# Fitting a helical minibinder to ErpA

How can a helix cover exposed hydrophobic side chains while also satisfying the acids, amides and backbone groups around them? That is the problem posed by this site on the iron-sulfur cluster insertion protein ErpA from Baumannia cicadellinicola subsp. Homalodisca coagulata.

Target sequence: MNEMIRFPLQLTDSAINRIKTLIAEEANPHLKFRVYITGGGCSGLQYGFTFDDKVNEEDIAIEKQGVVLIVDPISLQYLLGGLVDYSEGLKGSRFFIINPNVQTTCSCGSSFSMT

Starting minibinder, 79 residues: DEDLKKIEEKIEKTEEHFRKNMKKIIEIYEKVKNTPGGSKEWKKLLIKLRNQIIFAILVLIRDLKNLIKLIEEIIEKNQ

Co-folded model of the target and the binder:
Amino acid sequence: MNEMIRFPLQLTDSAINRIKTLIAEEANPHLKFRVYITGGGCSGLQYGFTFDDKVNEEDIAIEKQGVVLIVDPISLQYLLGGLVDYSEGLKGSRFFIINPNVQTTCSCGSSFSMT
Amino acid sequence: DEDLKKIEEKIEKTEEHFRKNMKKIIEIYEKVKNTPGGSKEWKKLLIKLRNQIIFAILVLIRDLKNLIKLIEEIIEKNQ
């Protein structure tokens, strides 16, 4: 891989390990990890995470450490420079994103605003 | 005729995506020019510029791969 070209949405080891565990628990070895943005949440935009065995024509896909990440390009534009992480704690277990492009993030990290 | 229209539409869409992405790249570059070199903000803008360029490359590669797939399907359909 060329060090000059780095995929602009990264995953932590914690996130990768959790994704692998969840995929291993399914009977479908073709599952891929989808990250997306949708309307809603306390700040007007919301991160979504799901597993999907279908890659749409418009999707951008990349493999990282045995996990295939899929993102539509509209969502990826908002996520440039972001980092997907996974947390276990008293507030529950969840995927979340550290996103340098946002002005405001909800304390749980699941919603954000660009202003 | 209809197959050629599909190819033409994908070519036009590819051009539109690239044009829009180049516009965003230029906008970020203009901000770099207007920021004192070596500052924290200047470095943040350069990282944003690099990421926007990578995004433009990724979108273009996707668009061109989809165009190749369409052409291959048309060739196979007509033997």

Nothing here is measured: the structures are predicted, and each outcome comes from comparing computed interfaces. Every mutant is built on and judged against the parent sequence, the best design so far.

## The polar edges and the target helix

Problem: What does R62Y do in the binder's second helix?

Solution: The mutant is predicted to bind worse and is dropped. Binder R62 lies against target E58 and hydrogen-bonds to its backbone, whereas the mutant cannot be placed reliably. A flexible, positive side chain probably suits this acidic loop better than a ring.

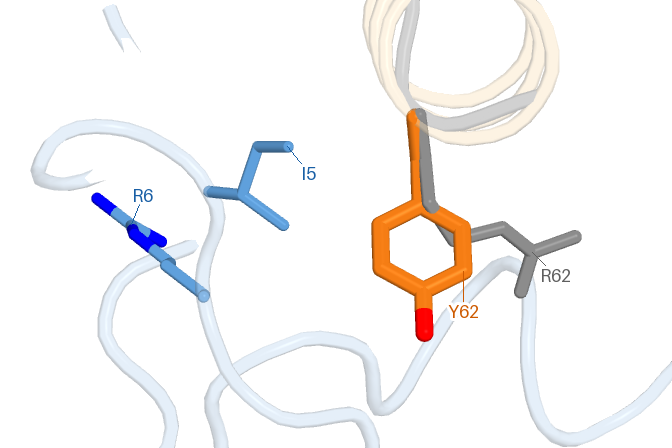
R62Y near target I5 and R6, with the old binder laid onto the new pose, the old side chain gray, the new one orange and target residues blue. In every panel, a dashed line is a polar contact in that particular model; some don't hold up in repeat predictions, and the text doesn't count them.

Problem: How do K24I in the first helix and F55Y in the second fare together?

Solution: Predicted binding is about the same, so neither is kept. In the parent sequence, K24 hydrogen-bonds to target Q77, and F55 covers target P73, L76, Q77 and L80. The mutant's pose is uncertain, and the pair cannot reveal either substitution's own effect.

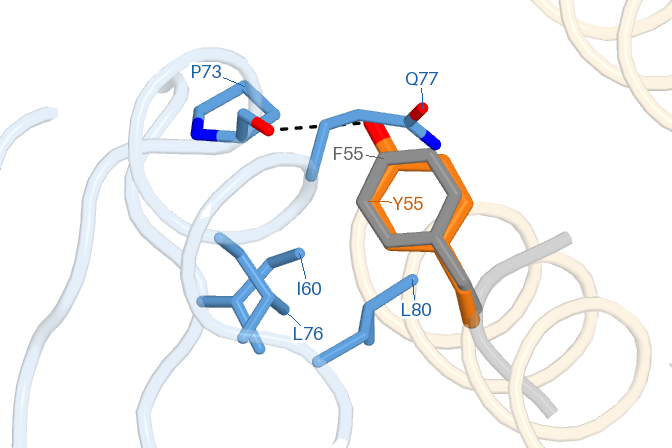
F55Y with target I60, P73, L76, Q77 and L80.

Problem: What follows from K10Y in the first helix?

Solution: Modelled binding hardly changes, and K10 stays. Its salt bridge to target E57 becomes a tyrosine hydrogen bond, perhaps an adequate replacement. Elsewhere, binder L58 reaches target M1, and binder K24 loses its bond to target Q77.

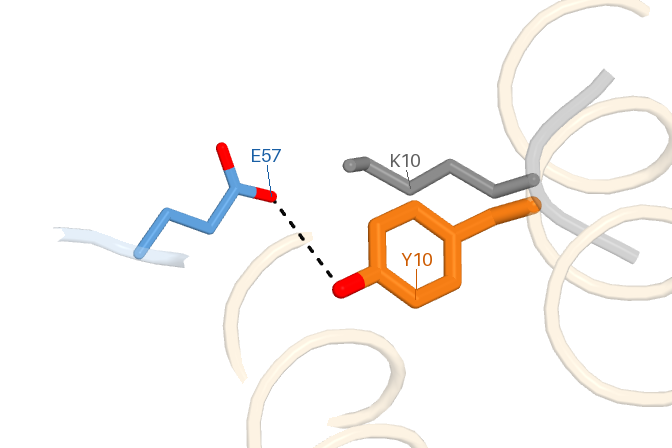
K10Y beside target E57.

Problem: What happens with F55L and N66Q, both in the second helix?

Solution: The pair is predicted to bind worse and is discarded, with no dependable pose. Leucine may cover the target helix less fully than F55, and the longer glutamine may disturb N66's hydrogen bond to the backbone of target E57. Either could be responsible.

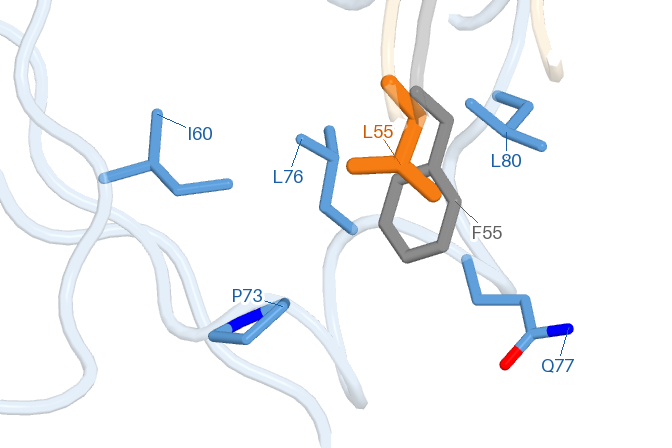
F55L among target I60, P73, L76, Q77 and L80.

Problem: What does K24I do alone?

Solution: Binding is predicted to worsen, so K24 remains. Isoleucine cannot make lysine's hydrogen bond to target Q77, and the pose becomes uncertain. Yet K10Y loses the same bond without a penalty, so that loss is not a full explanation.

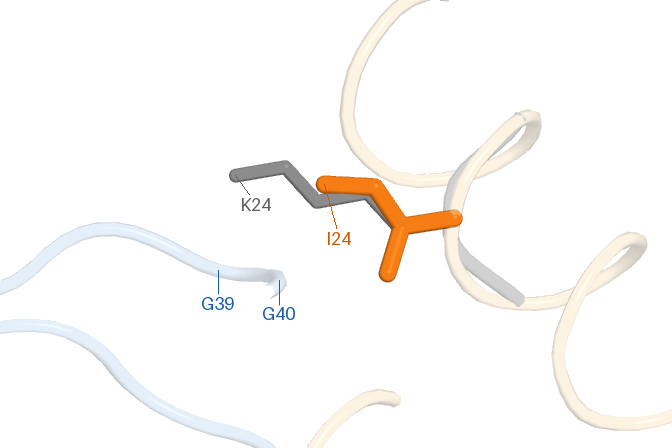
K24I near target G39 and G40, with the old binder laid onto the new pose.

## The hydrophobic patch and its surroundings

Problem: How do L58W and I61R affect the second helix?

Solution: This mutant is predicted to bind better and becomes the parent sequence. L58 touches target F7, P8 and I60, while W58 spreads across target R6, F7, P8 and I62 and hydrogen-bonds to the backbone of I5. Binder I57 also gains target I5, and binder R62 gains target I60. Position 61 has no steady contact before or after, so the broad indole is the likelier contributor, though this pair does not isolate it.

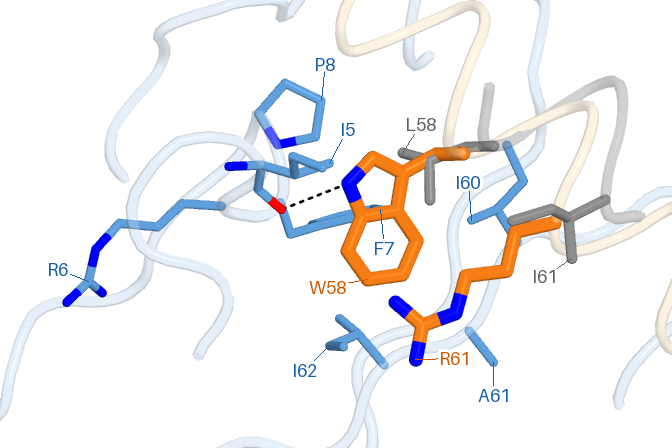
L58W and I61R with target I5 to P8 and I60 to I62.

Problem: What comes of K10R in the first helix?

Solution: The prediction is essentially unchanged, and lysine is retained. Both side chains form a salt bridge with target E57, suggesting that either positive group serves. Binder W58 loses target R6 and P8, while new contacts appear elsewhere, including binder I54 with target I5.

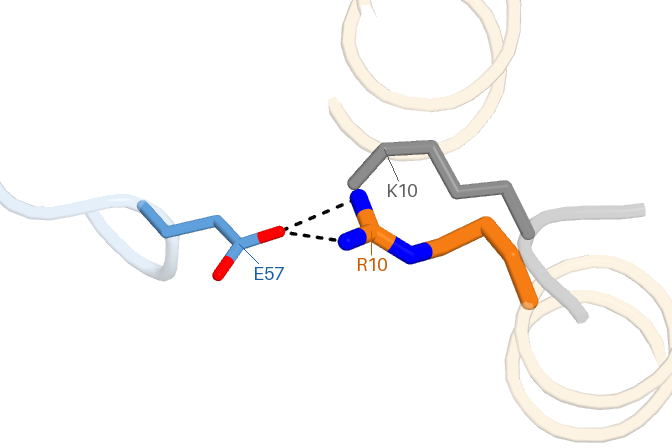
K10R beside target E57.

Problem: What is the effect of I54V in the second helix?

Solution: It is predicted to bind about as well and is not adopted. The smaller valine keeps isoleucine's contact with target P8 and adds I5, while binder R62 loses target I60. Either branched hydrophobic residue appears to fit.

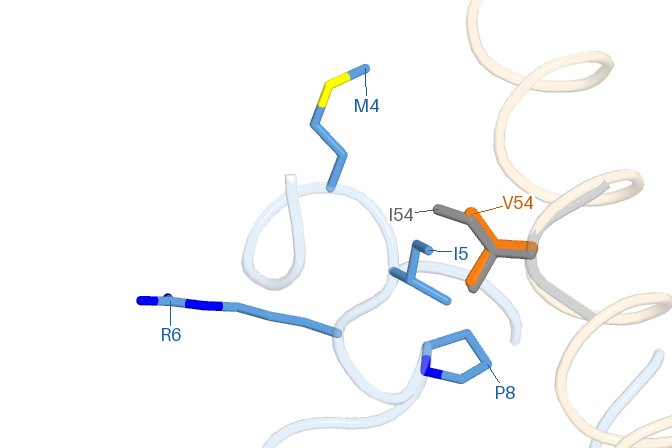
I54V with target M4, I5, R6 and P8.

Problem: What does W58L do with R61 in place?

Solution: The mutant is predicted to bind far worse, and W58 stays. Leucine lacks the wide ring and hydrogen-bond donor that tryptophan presents to target I5 through P8, and no reliable pose emerges. Because R61 is still present, this reversal ties the earlier gain to tryptophan.

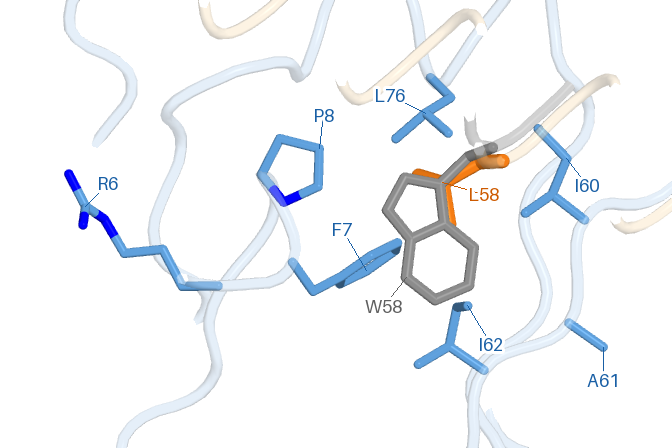
W58L with target R6 to P8, I60 to I62 and L76.

Problem: How does K24I behave alongside V59I in the second helix?

Solution: Computed binding stays level, and neither is carried forward. I24 gives up the bond to target Q77, while I59 grazes target P73 as well as the I60 that valine brushes. Binder I54 trades target P8 for M4 and L80, and binder W58 gains a bond to the M4 backbone. These shifts may offset the losses, or K24 may matter less in this parent sequence.

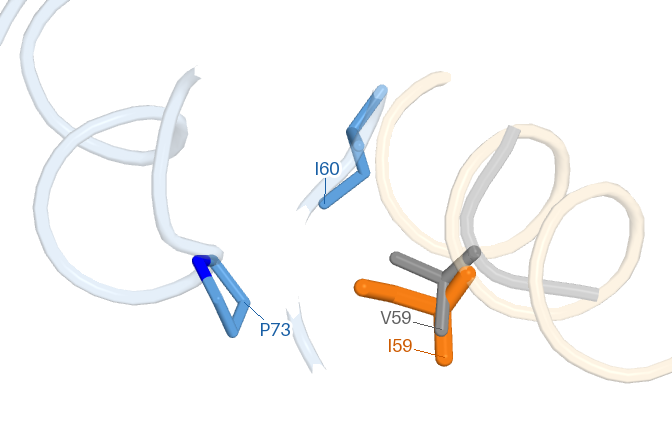
V59I near target I60 and P73.

Problem: What does V59D do in the second helix?

Solution: Worse binding is predicted, so V59 is kept. Valine only skims target I60, but aspartate, in a different pose, contacts target T38 and hydrogen-bonds to it and to the G39 backbone. A negative charge is plausibly unwelcome beside I60 and the acidic loop. New hydrogen bonds need not mean a better interface.

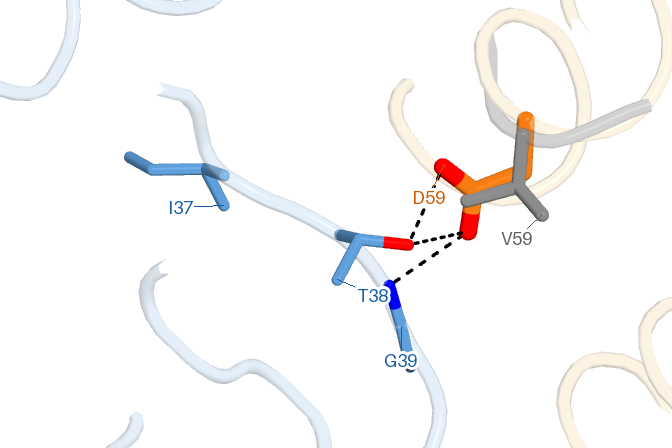
V59D near target I37, T38 and G39, with the old binder laid onto the new pose.

Problem: What results from combining F55I and W58F in the second helix?

Solution: Expected binding is similar, and the parent sequence stands. I55 keeps target L76, Q77 and L80 but misses P73. F58 rests on target I5, R6, P8 and I60 without tryptophan's hydrogen bond, and binder K24 and Q52 lose their bonds to target Q77. Aromatic surface at 58 may matter more than the bond, although the second substitution clouds the comparison.

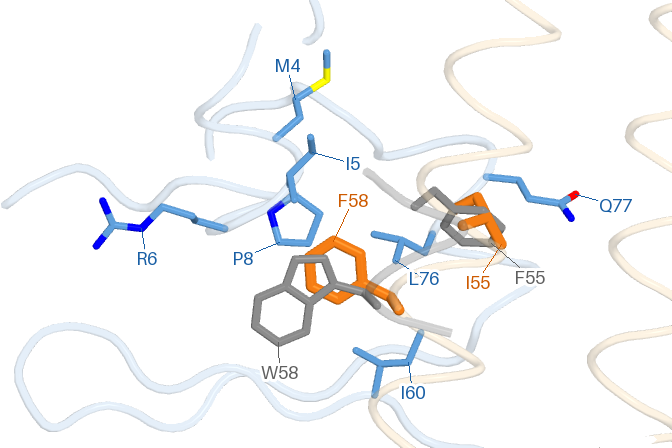
W58F and F55I with target M4, I5, R6, P8, I60, L76 and Q77.

Problem: How does the second helix respond to N51M with W58E?

Solution: The mutant is predicted to bind worse and is set aside. N51 touches target L80, whereas M51 meets target P8. Binder E58 retains only P8 from tryptophan's contacts, and binder I57 loses target I5. Placing a carboxylate on this hydrophobic patch is the likely cost, though N51M is not tested alone.

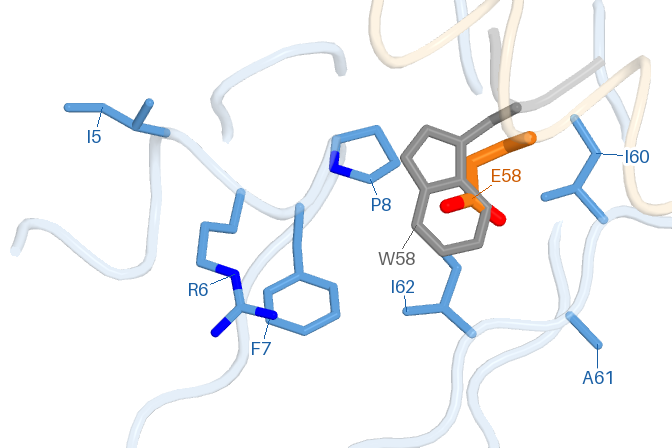
W58E with target I5 to P8 and I60 to I62.

## The face spanning target P8 and Q77

Problem: What does Q52W do in the second helix?

Solution: Better binding is predicted, and W52 joins the parent sequence. Glutamine's hydrogen bond to target Q77 gives way to a ring lying against Q77 and L80. Binder K24 also loses its bond to Q77, so the added packing seems to outweigh those polar links.

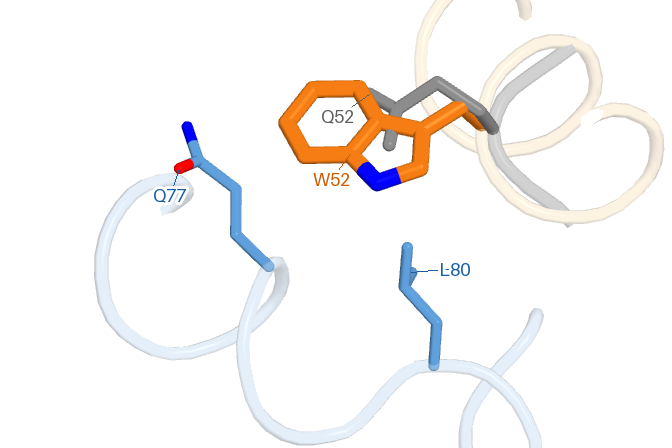
Q52W with target Q77 and L80.

Problem: How does I54V fare now that W52 is present?

Solution: Predicted binding holds steady, and I54 remains. The position's contact moves from target P8 to I5. Binder R61 gains target M1, while binder W58 loses target P8 and binder R62 loses target I60. The smaller side chain again seems only to redistribute packing.

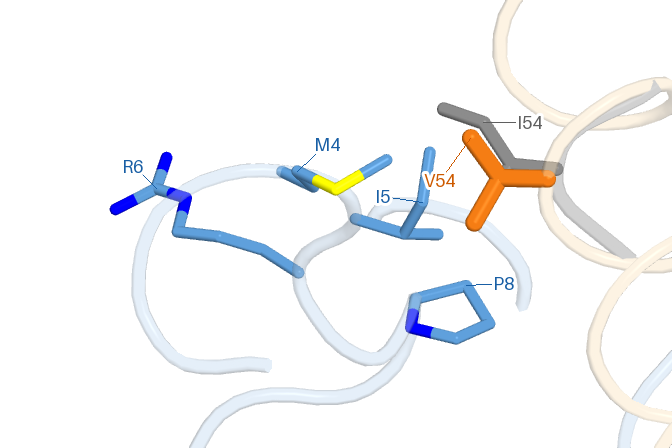
I54V among target M4, I5, R6 and P8.

Problem: What does F55Y do alone in this parent sequence?

Solution: It is predicted to bind better and is kept. Tyrosine preserves the ring's contacts with target P73, L76, Q77 and L80, and adds hydrogen bonds to Q77 and the P73 backbone. Its hydroxyl probably helps by finding polar partners at no cost in packing. K24I may mask this benefit in the earlier pair, though the parent sequences differ.

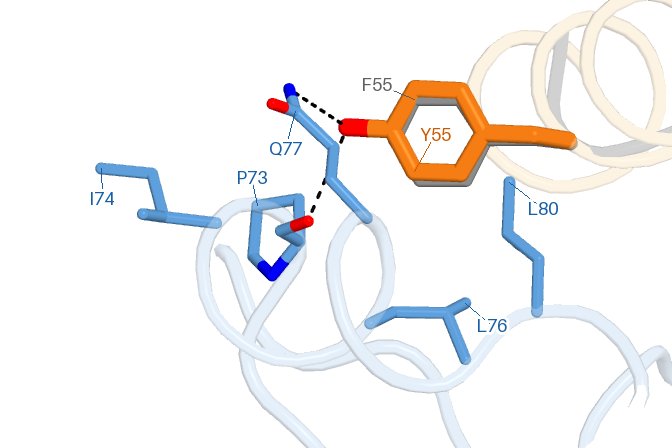
F55Y with target P73, I74, L76, Q77 and L80.

## The whole interface

The best design carries Q52W, F55Y, L58W and I61R. It is predicted to bind far better than the start, with moderate confidence in the modelled interface.

Final sequence: DEDLKKIEEKIEKTEEHFRKNMKKIIEIYEKVKNTPGGSKEWKKLLIKLRNWIIYAIWVLRRDLKNLIKLIEEIIEKNQ

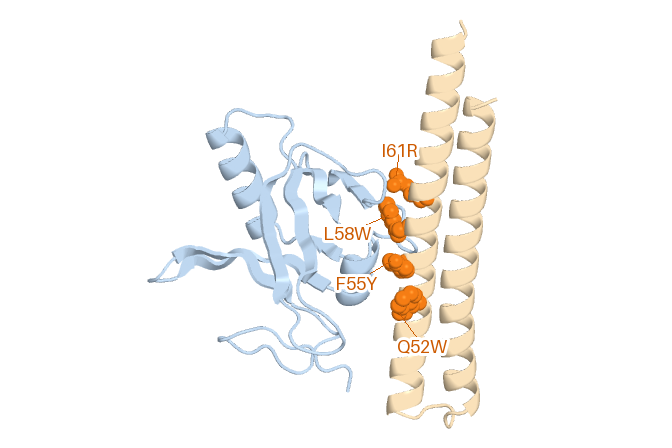
The final complex, with the target pale blue, the binder pale orange and side chains that differ from the start as orange spheres.

The predictions favor aromatic side chains along the binder's second helix: W52 against target Q77 and L80, Y55 covering and hydrogen-bonding to the target helix, and W58 over target F7, P8, I60 and I62. The backbone hydrogen bond from W58 is absent in the final model, again suggesting that its surface matters most.

Branched hydrophobic residues at binder 54 and 57 support this core. At the edge, binder K10 pairs with target E57, though arginine or tyrosine also serves, while binder R62 and N66 bond to the acidic loop's backbone. The predictions disfavor leucine at 58, aspartate at 59, tyrosine at 62 and, in the starting design, isoleucine at 24. Glutamate at 58 and leucine at 55 also look best avoided, although each appears only in a pair.